# Substitutions in a minibinder against a DUF6527 family protein

The target is a DUF6527 family protein from Gammaproteobacteria, and the sequence shown may be one domain of it.

Target sequence: MIWLARIWAAIRKVVSRWFETELRTYRVEGDTLPKYIHSNHLIHLVDDGESWSAAFMCPCGCGDVLEVALIKNARQSWTLSVDAENRPTLHPSIWRTTGCRSHFWIRKGHIHWCGKTG

Starting binder sequence: MSEEKKKKHFLRLMGSGRPDDLKVNFIAALLGFKSVKKVQELYEKVKPKTEEEREKAFEELVKEAEEDAKQ

All structures and binding effects here are computed rather than measured, so they may be mistaken.

## Trial 1: Positions 9 and 22

Changing the binder's histidine 9 to arginine and leucine 22 to glutamine is predicted to be unfavorable for binding. In the first helix, His9 packs against the target's Asp31 and Trp52 and hydrogen-bonds to Asp47. Arg9 keeps the tryptophan contact and forms salt bridges with the target's Asp47 and Glu50. In the second helix, Leu22 rests on a hydrophobic patch made by the target's Leu66, Val68 and Trp78, whereas the polar Gln22 only grazes Glu67.

The binder also shifts on the target. Lost hydrophobic packing may outweigh the new salt bridges, but the two substitutions cannot be judged separately. The starting sequence remains the best design so far.

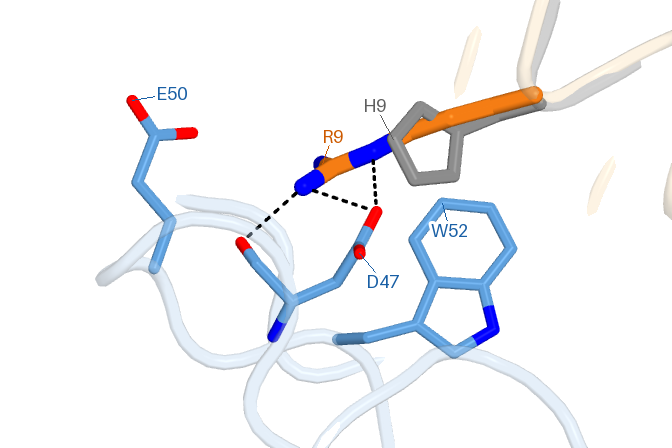
Histidine 9 to arginine near the target's Asp47, Glu50 and Trp52, with the old binder laid onto the new pose, the old side chain in gray, the new one in orange and target residues in blue. In every panel, a dashed line is a polar contact in that particular model; the description keeps to bonds found in a majority of the models.

## Trial 2: Position 21

The variant with aspartate 21 changed to glutamine gives a predicted loss of affinity. Asp21, in the binder's second helix, lies against the target loop from Arg96 to Thr98, hydrogen-bonding to both threonines and to the backbone of Thr97. Gln21 merely packs against Thr97. A short, negatively charged hydrogen-bond acceptor probably suits this loop better than a longer, neutral amide. Asp21 stays.

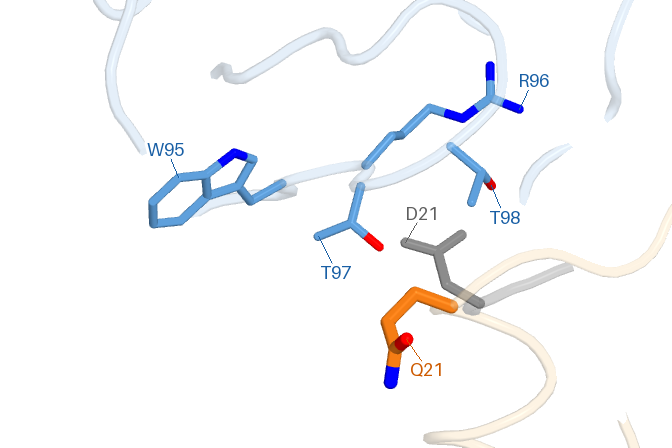
Aspartate 21 to glutamine beside the target's Trp95, Arg96, Thr97 and Thr98.

## Trial 3: Position 34

In this model, lysine 34 to arginine appears to leave the binder no better or worse at binding the target. This loop residue hydrogen-bonds to the target's Gln76 through its backbone, an interaction that either amino acid can supply. Arginine adds packing against the target's Arg75 without evident benefit, so Lys34 is retained.

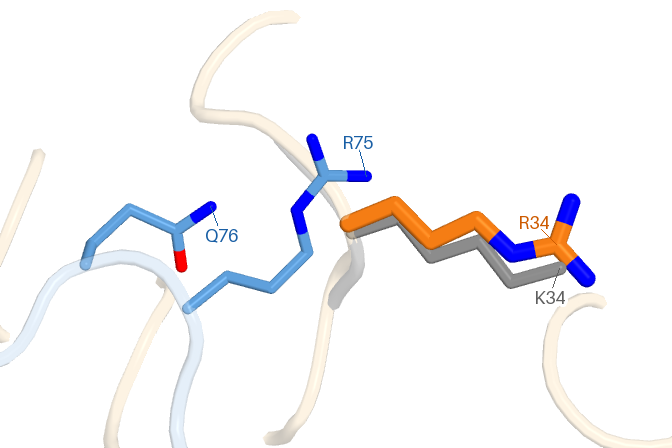
Lysine 34 to arginine beside the target's Arg75 and Gln76.

## Trial 4: Positions 21 and 22

Changing both aspartate 21 and leucine 22 to tyrosine is predicted to be strongly unfavorable for binding. The original binder residues supply hydrogen bonds to the target's threonine loop and packing on its Leu66 patch. The variant cannot be placed reliably on the target, so there are no new contacts to interpret. Adjacent bulky rings may be too much for this space, though either alone could be responsible. Neither is kept.

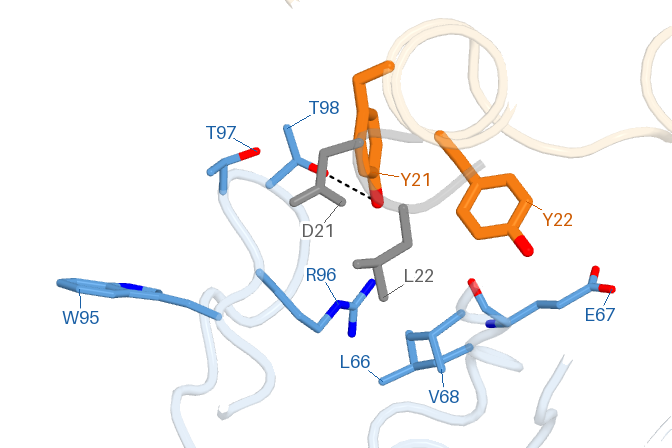
Aspartate 21 and leucine 22 to tyrosine, with the target's Leu66 to Val68 and Trp95 to Thr98.

## Trial 5: Position 22

The leucine 22 to isoleucine variant brings a predicted gain in affinity. Ile22 still packs against the target's Leu66, but trades Val68 and Trp78 for Glu67. In the preceding binder loop, Arg18 gains a salt bridge to that glutamate and packing on the target's Val65, while Pro19 meets the target's Asp64. The binder's Asp21 gives up part of its hold on Thr97.

Isoleucine is as hydrophobic as leucine but branches closer to the backbone, a shape that may help the neighboring loop settle onto the target. This variant becomes the best design so far.

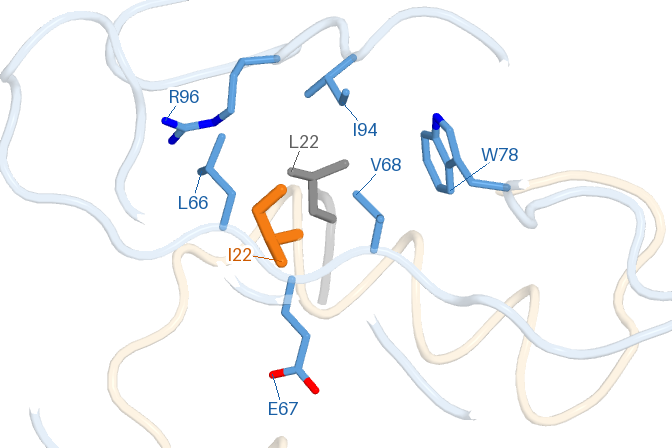
Leucine 22 to isoleucine among the target's Leu66, Glu67, Val68, Trp78, Ile94 and Arg96.

## Trial 6: Position 26

In this model, phenylalanine 26 to leucine appears to make the binder better at binding the target. From the second helix, Phe26 covers the target's Ser53, Glu67, Val68 and Ala69, while the smaller leucine touches only Glu67 and Ala69. Elsewhere, the binder's His9 gains packing on the target's Leu45, and the binder's Lys8 loses its salt bridge to Asp31.

These contacts do not readily explain the gain, although a purely nonpolar ring may be an imperfect match for this partly polar surface. Leu26 is carried forward with Ile22.

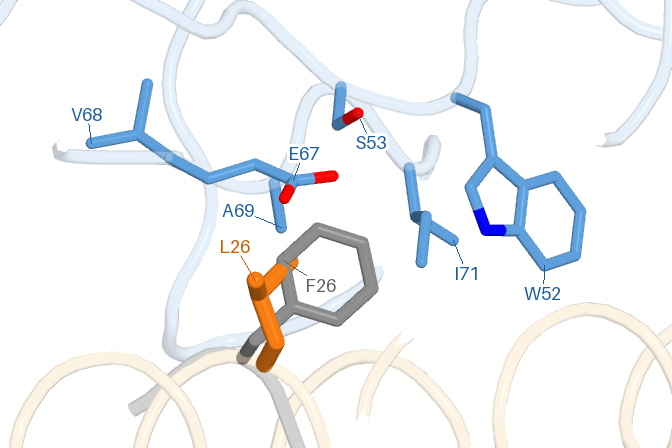
Phenylalanine 26 to leucine near the target's Trp52, Ser53, Glu67, Val68, Ala69 and Ile71.

## Trial 7: Position 12

Arginine 12 to aspartate is predicted to be highly unfavorable for binding. Arg12 reaches from the binder's first helix to pack on the target's Thr32 and Leu33 and form a salt bridge with Glu67. Asp12 hydrogen-bonds to Thr32 but loses the other partners. The likely cost is twofold: the side chain is too short to reach the glutamate, and it brings negative charge to an already acidic surface. Arg12 stays.

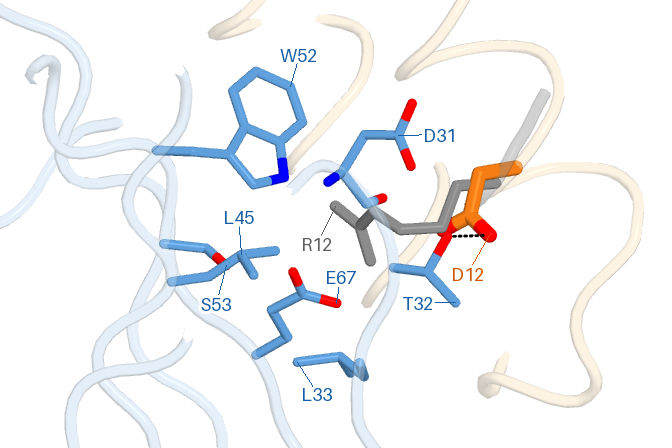
Arginine 12 to aspartate, with the target's Asp31, Thr32, Leu33, Leu45, Ser53 and Glu67.

## Trial 8: Position 18

With arginine 18 changed to histidine, the variant shows a predicted drop in affinity. Both side chains pack against the target's Val65 from the binder loop, but the salt bridge to the target's Glu67 becomes a hydrogen bond. Histidine is mostly uncharged at neutral pH, so the result suggests that positive charge matters here. The substitution is dropped.

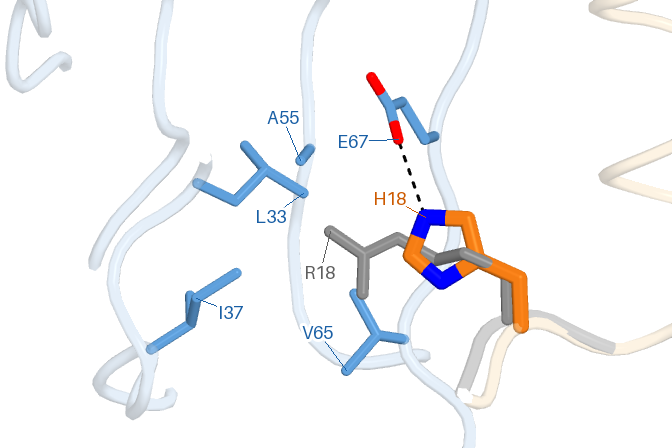
Arginine 18 to histidine near the target's Leu33, Ile37, Ala55, Val65 and Glu67.

## Trial 9: Positions 26 and 32

In this model, leucine 26 to tyrosine together with glycine 32 to lysine appears to improve the binder's hold on the target. Tyr26 extends leucine's packing on the target's Glu67 and Ala69 to include Ser53 and Val68, and it hydrogen-bonds to Ser53 and the backbone of Trp52. In the loop after the second helix, Gly32 has no lasting contact, whereas Lys32 rests against the target's Asn73. The binder's Arg12 also gains a hydrogen bond to Ser53.

A ring tipped with a hydroxyl plausibly satisfies both the nonpolar and polar parts of the site, but this trial cannot divide the credit between the substitutions. Both enter the best design so far.

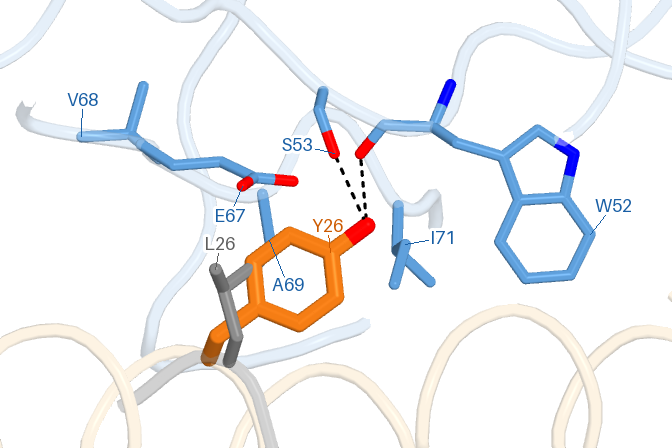
Leucine 26 to tyrosine among the target's Trp52, Ser53, Glu67, Val68, Ala69 and Ile71.

## Trial 10: Position 33

Phenylalanine 33 to leucine is predicted to be neutral for binding. Phe33, in a binder loop, only brushes the target's Arg75 and Gln76, and Leu33 makes no persistent contact. The ring therefore seems to contribute little to the interface. The binder's Asn25 loses its hydrogen bond to the Gln76 backbone without apparent net cost. The design keeps Phe33.

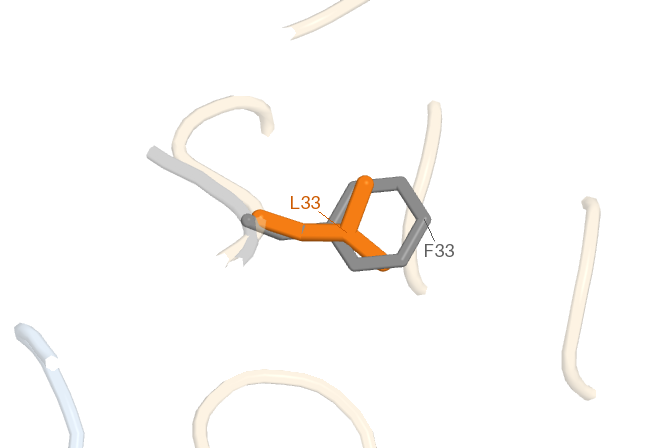
Phenylalanine 33 to leucine, with no target residue close enough to be drawn.

## Trial 11: Position 30

The leucine 30 to phenylalanine variant comes with a predicted loss of affinity. Late in the second helix, Leu30 packs against the target's Trp52 and Ile71, while Phe30 only skims Ile71. Farther away, the binder's Arg12 loses its hydrogen bond to Ser53, and its Asp21 loses contacts with Thr97 and Thr98. A rigid ring may fit this hydrophobic spot less well and disturb how the binder sits. Leu30 stays.

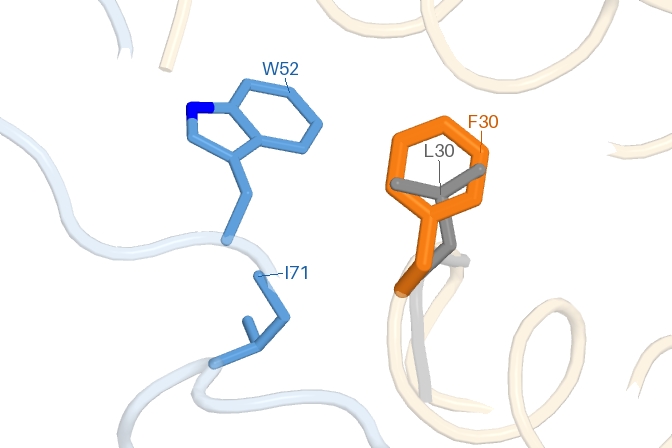
Leucine 30 to phenylalanine beside the target's Trp52 and Ile71.

## Trial 12: Positions 13 and 22

In this model, leucine 13 to glutamine combined with isoleucine 22 to leucine appears to leave the binder worse at binding the target. Leu13, in the first helix, makes marginal contact with the target's Glu67, and Gln13 turns that into a hydrogen bond. Leu22 keeps the target's Leu66 but loses isoleucine's packing on Glu67. The binder's His9 also loses packing on Leu45 and Asp47.

The result agrees with the preference for isoleucine in trial 5, though Gln13 may contribute too. Neither substitution is adopted.

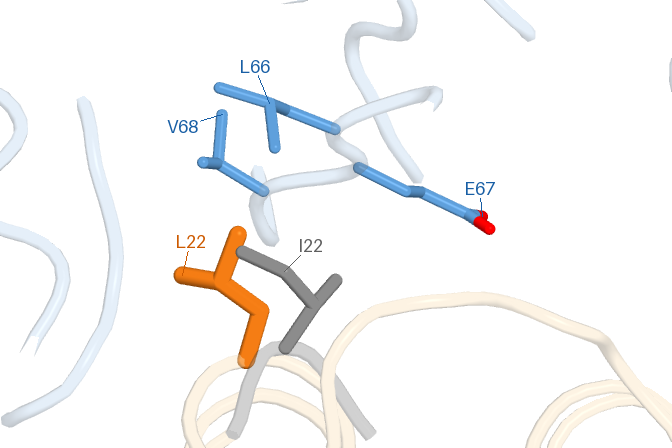
Isoleucine 22 to leucine beside the target's Leu66, Glu67 and Val68.

## Trial 13: Position 33

Phenylalanine 33 to tyrosine is expected to be neutral for binding. The original ring grazes the target's Arg75 and Gln76, and the new one grazes only Arg75, with no hydrogen bond from its hydroxyl to the target. As with leucine, this loop position seems too peripheral to matter much. Phe33 remains.

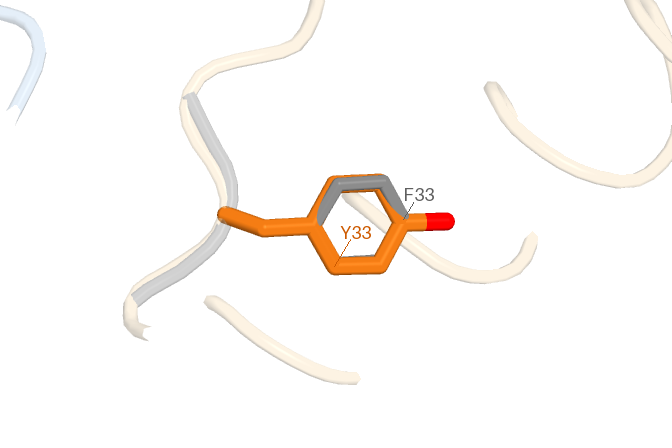
Phenylalanine 33 to tyrosine, with no target residue near enough to appear.

## Trial 14: Positions 12 and 13

The variant combining arginine 12 to asparagine with leucine 13 to tryptophan shows a large predicted loss of affinity. Arg12 packs on the target's Thr32 and Leu45, hydrogen-bonds to Ser53 and pairs with Glu67. Asn12 exchanges all of this for hydrogen bonding to the target's Asp31. Trp13 packs on Glu67 more fully than leucine does, but the binder's Tyr26 loses its hydrogen bonds to Trp52 and Ser53.

Removing the long, positive side chain probably hurts, as in trial 7, although the bulky tryptophan may share the blame. Both substitutions are discarded.

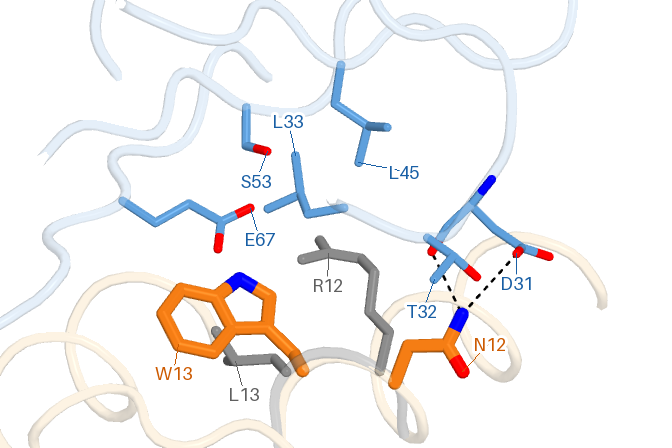
Arginine 12 to asparagine and leucine 13 to tryptophan, with the target's Asp31, Thr32, Leu33, Leu45, Ser53 and Glu67.

## Trial 15: Position 26

In this model, tyrosine 26 to phenylalanine appears to leave the binder much worse at binding the target. The ring still packs on the target's Ser53, Glu67 and Ala69, but the hydrogen bonds to Ser53 and the Trp52 backbone disappear, as does the one between the binder's Arg12 and Ser53.

Only a hydroxyl has been removed, and Lys32 is still present, so this comparison points to the hydroxyl as a key feature. It also fits trial 6, where a ring without one fares worse than leucine. Tyr26 stays.

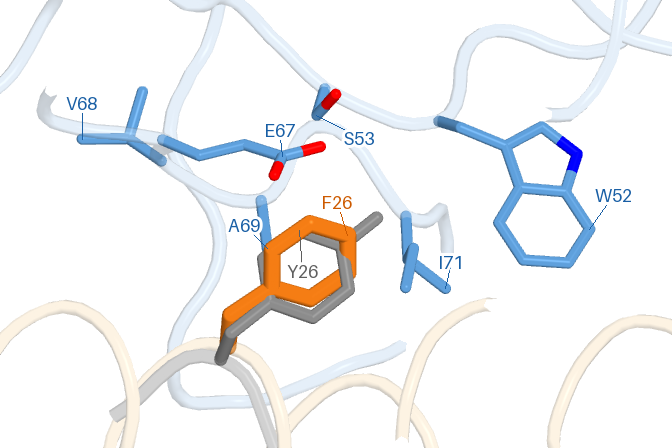
Tyrosine 26 to phenylalanine among the target's Trp52, Ser53, Glu67, Val68, Ala69 and Ile71.

## Trial 16: Position 34

Lysine 34 to arginine, now in the improved design, is again predicted to be neutral for binding. Here Lys34 packs on the target's Arg75 and hydrogen-bonds through its backbone to Arg75 and Gln76, whereas Arg34 only brushes them. That these contacts can fade without a clear penalty suggests they add little. Lys34 is kept.

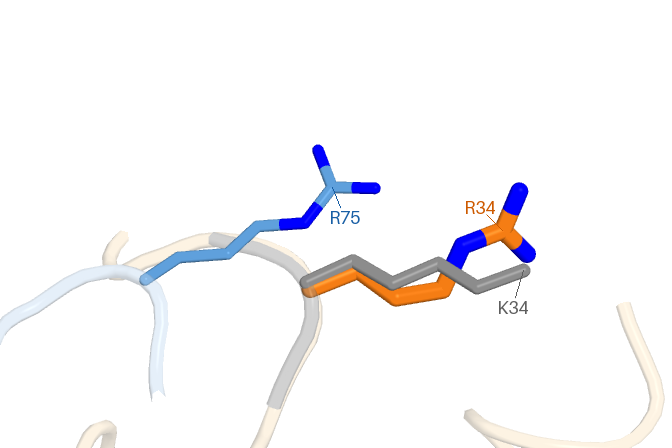
Lysine 34 to arginine next to the target's Arg75.

## Trial 17: Position 13

The leucine 13 to asparagine variant gives a steep predicted fall in affinity. Leu13 scarcely touches the target's Glu67, and Asn13 is similarly tentative with Glu67, Ala69 and Ile71, so direct contacts do not explain the loss. However, the whole binder shifts. Leucine may support the binder's own helical packing, a role that a polar residue with a low helix preference would fill poorly. Leu13 stays.

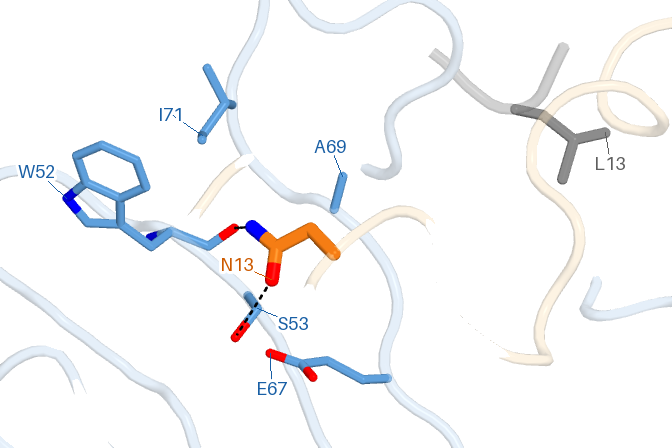
Leucine 13 to asparagine, with the old binder laid onto the new pose near the target's Trp52, Ser53, Glu67, Ala69 and Ile71.

## Trial 18: Position 30

In this model, leucine 30 to tryptophan appears to weaken binding greatly. Trp30 touches the same target residues as leucine, Trp52 and Ile71. However, the binder's Tyr26, one helical turn away, loses its hydrogen bond to Ser53, and its Asn25 loses the one to Gln76. As with phenylalanine, a larger side chain probably unsettles interactions elsewhere. The substitution is not kept.

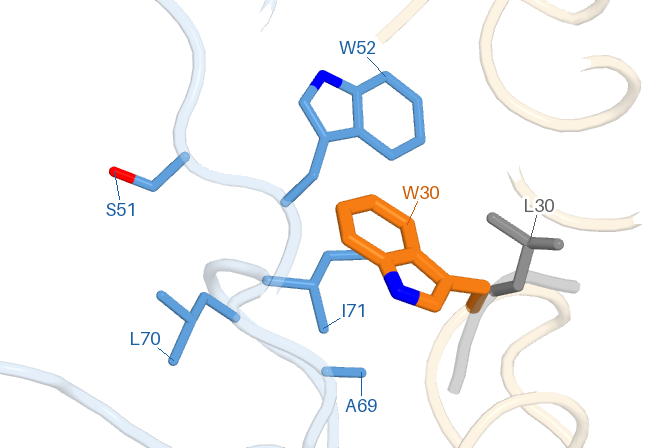
Leucine 30 to tryptophan near the target's Ser51, Trp52, Ala69, Leu70 and Ile71.

## Trial 19: Position 36

Valine 36 to tyrosine is predicted to be neutral for binding. Val36, in the binder's third helix, packs against the target's Gln76, while Tyr36 loses that contact and just reaches Thr97. This edge of the interface seems to tolerate a larger residue without rewarding it, and Val36 remains.

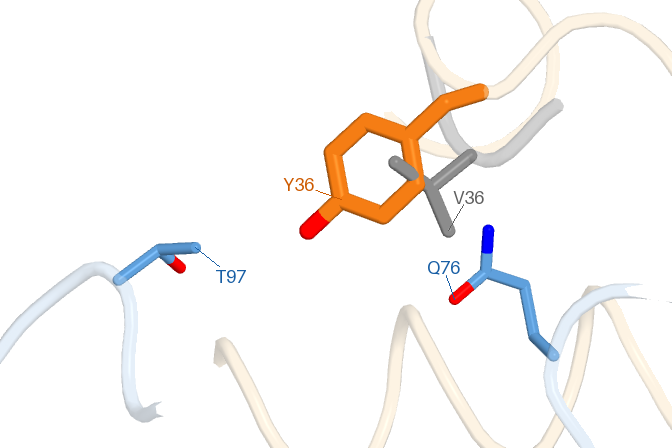
Valine 36 to tyrosine near the target's Gln76 and Thr97.

## The final design and what the target favors

The best design overall comes from trial 9. Relative to the start, it carries leucine 22 to isoleucine, phenylalanine 26 to tyrosine and glycine 32 to lysine. It is predicted to bind far better, with a confidently modelled interface.

Final binder sequence: MSEEKKKKHFLRLMGSGRPDDIKVNYIAALLKFKSVKKVQELYEKVKPKTEEEREKAFEELVKEAEEDAKQ

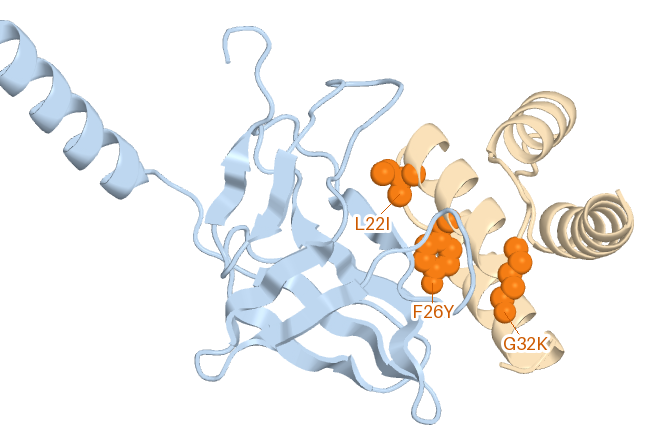
The whole final complex, with the target in pale blue, the binder in pale orange and the side chains that differ from the start as orange spheres.

The predictions favor a binder whose second helix fits the target's strands closely. Binder position 26 calls for tyrosine, which packs on the target's Glu67 to Ala69 while hydrogen-bonding to Ser53 and the Trp52 backbone. On either side, medium-sized aliphatic residues do best: isoleucine at 22 against the target's Leu66, and leucine at 30 against its Trp52 and Ile71.

Around this core, the predictions favor long, positive side chains at binder positions 12 and 18, both paired with the target's Glu67, and a short, acidic one at 21, facing its Arg96 to Thr98. Leucine is preferred at 13 despite little direct contact. The binder's His9 and Lys32 belong to the modelled interface, but neither is tested alone, and positions 33, 34 and 36 tolerate the substitutions tried.

The changes to avoid, on these predictions, are shortening or neutralizing the arginines, replacing Asp21 with glutamine, removing the hydroxyl of Tyr26, putting asparagine at 13 and crowding position 30 with an aromatic ring.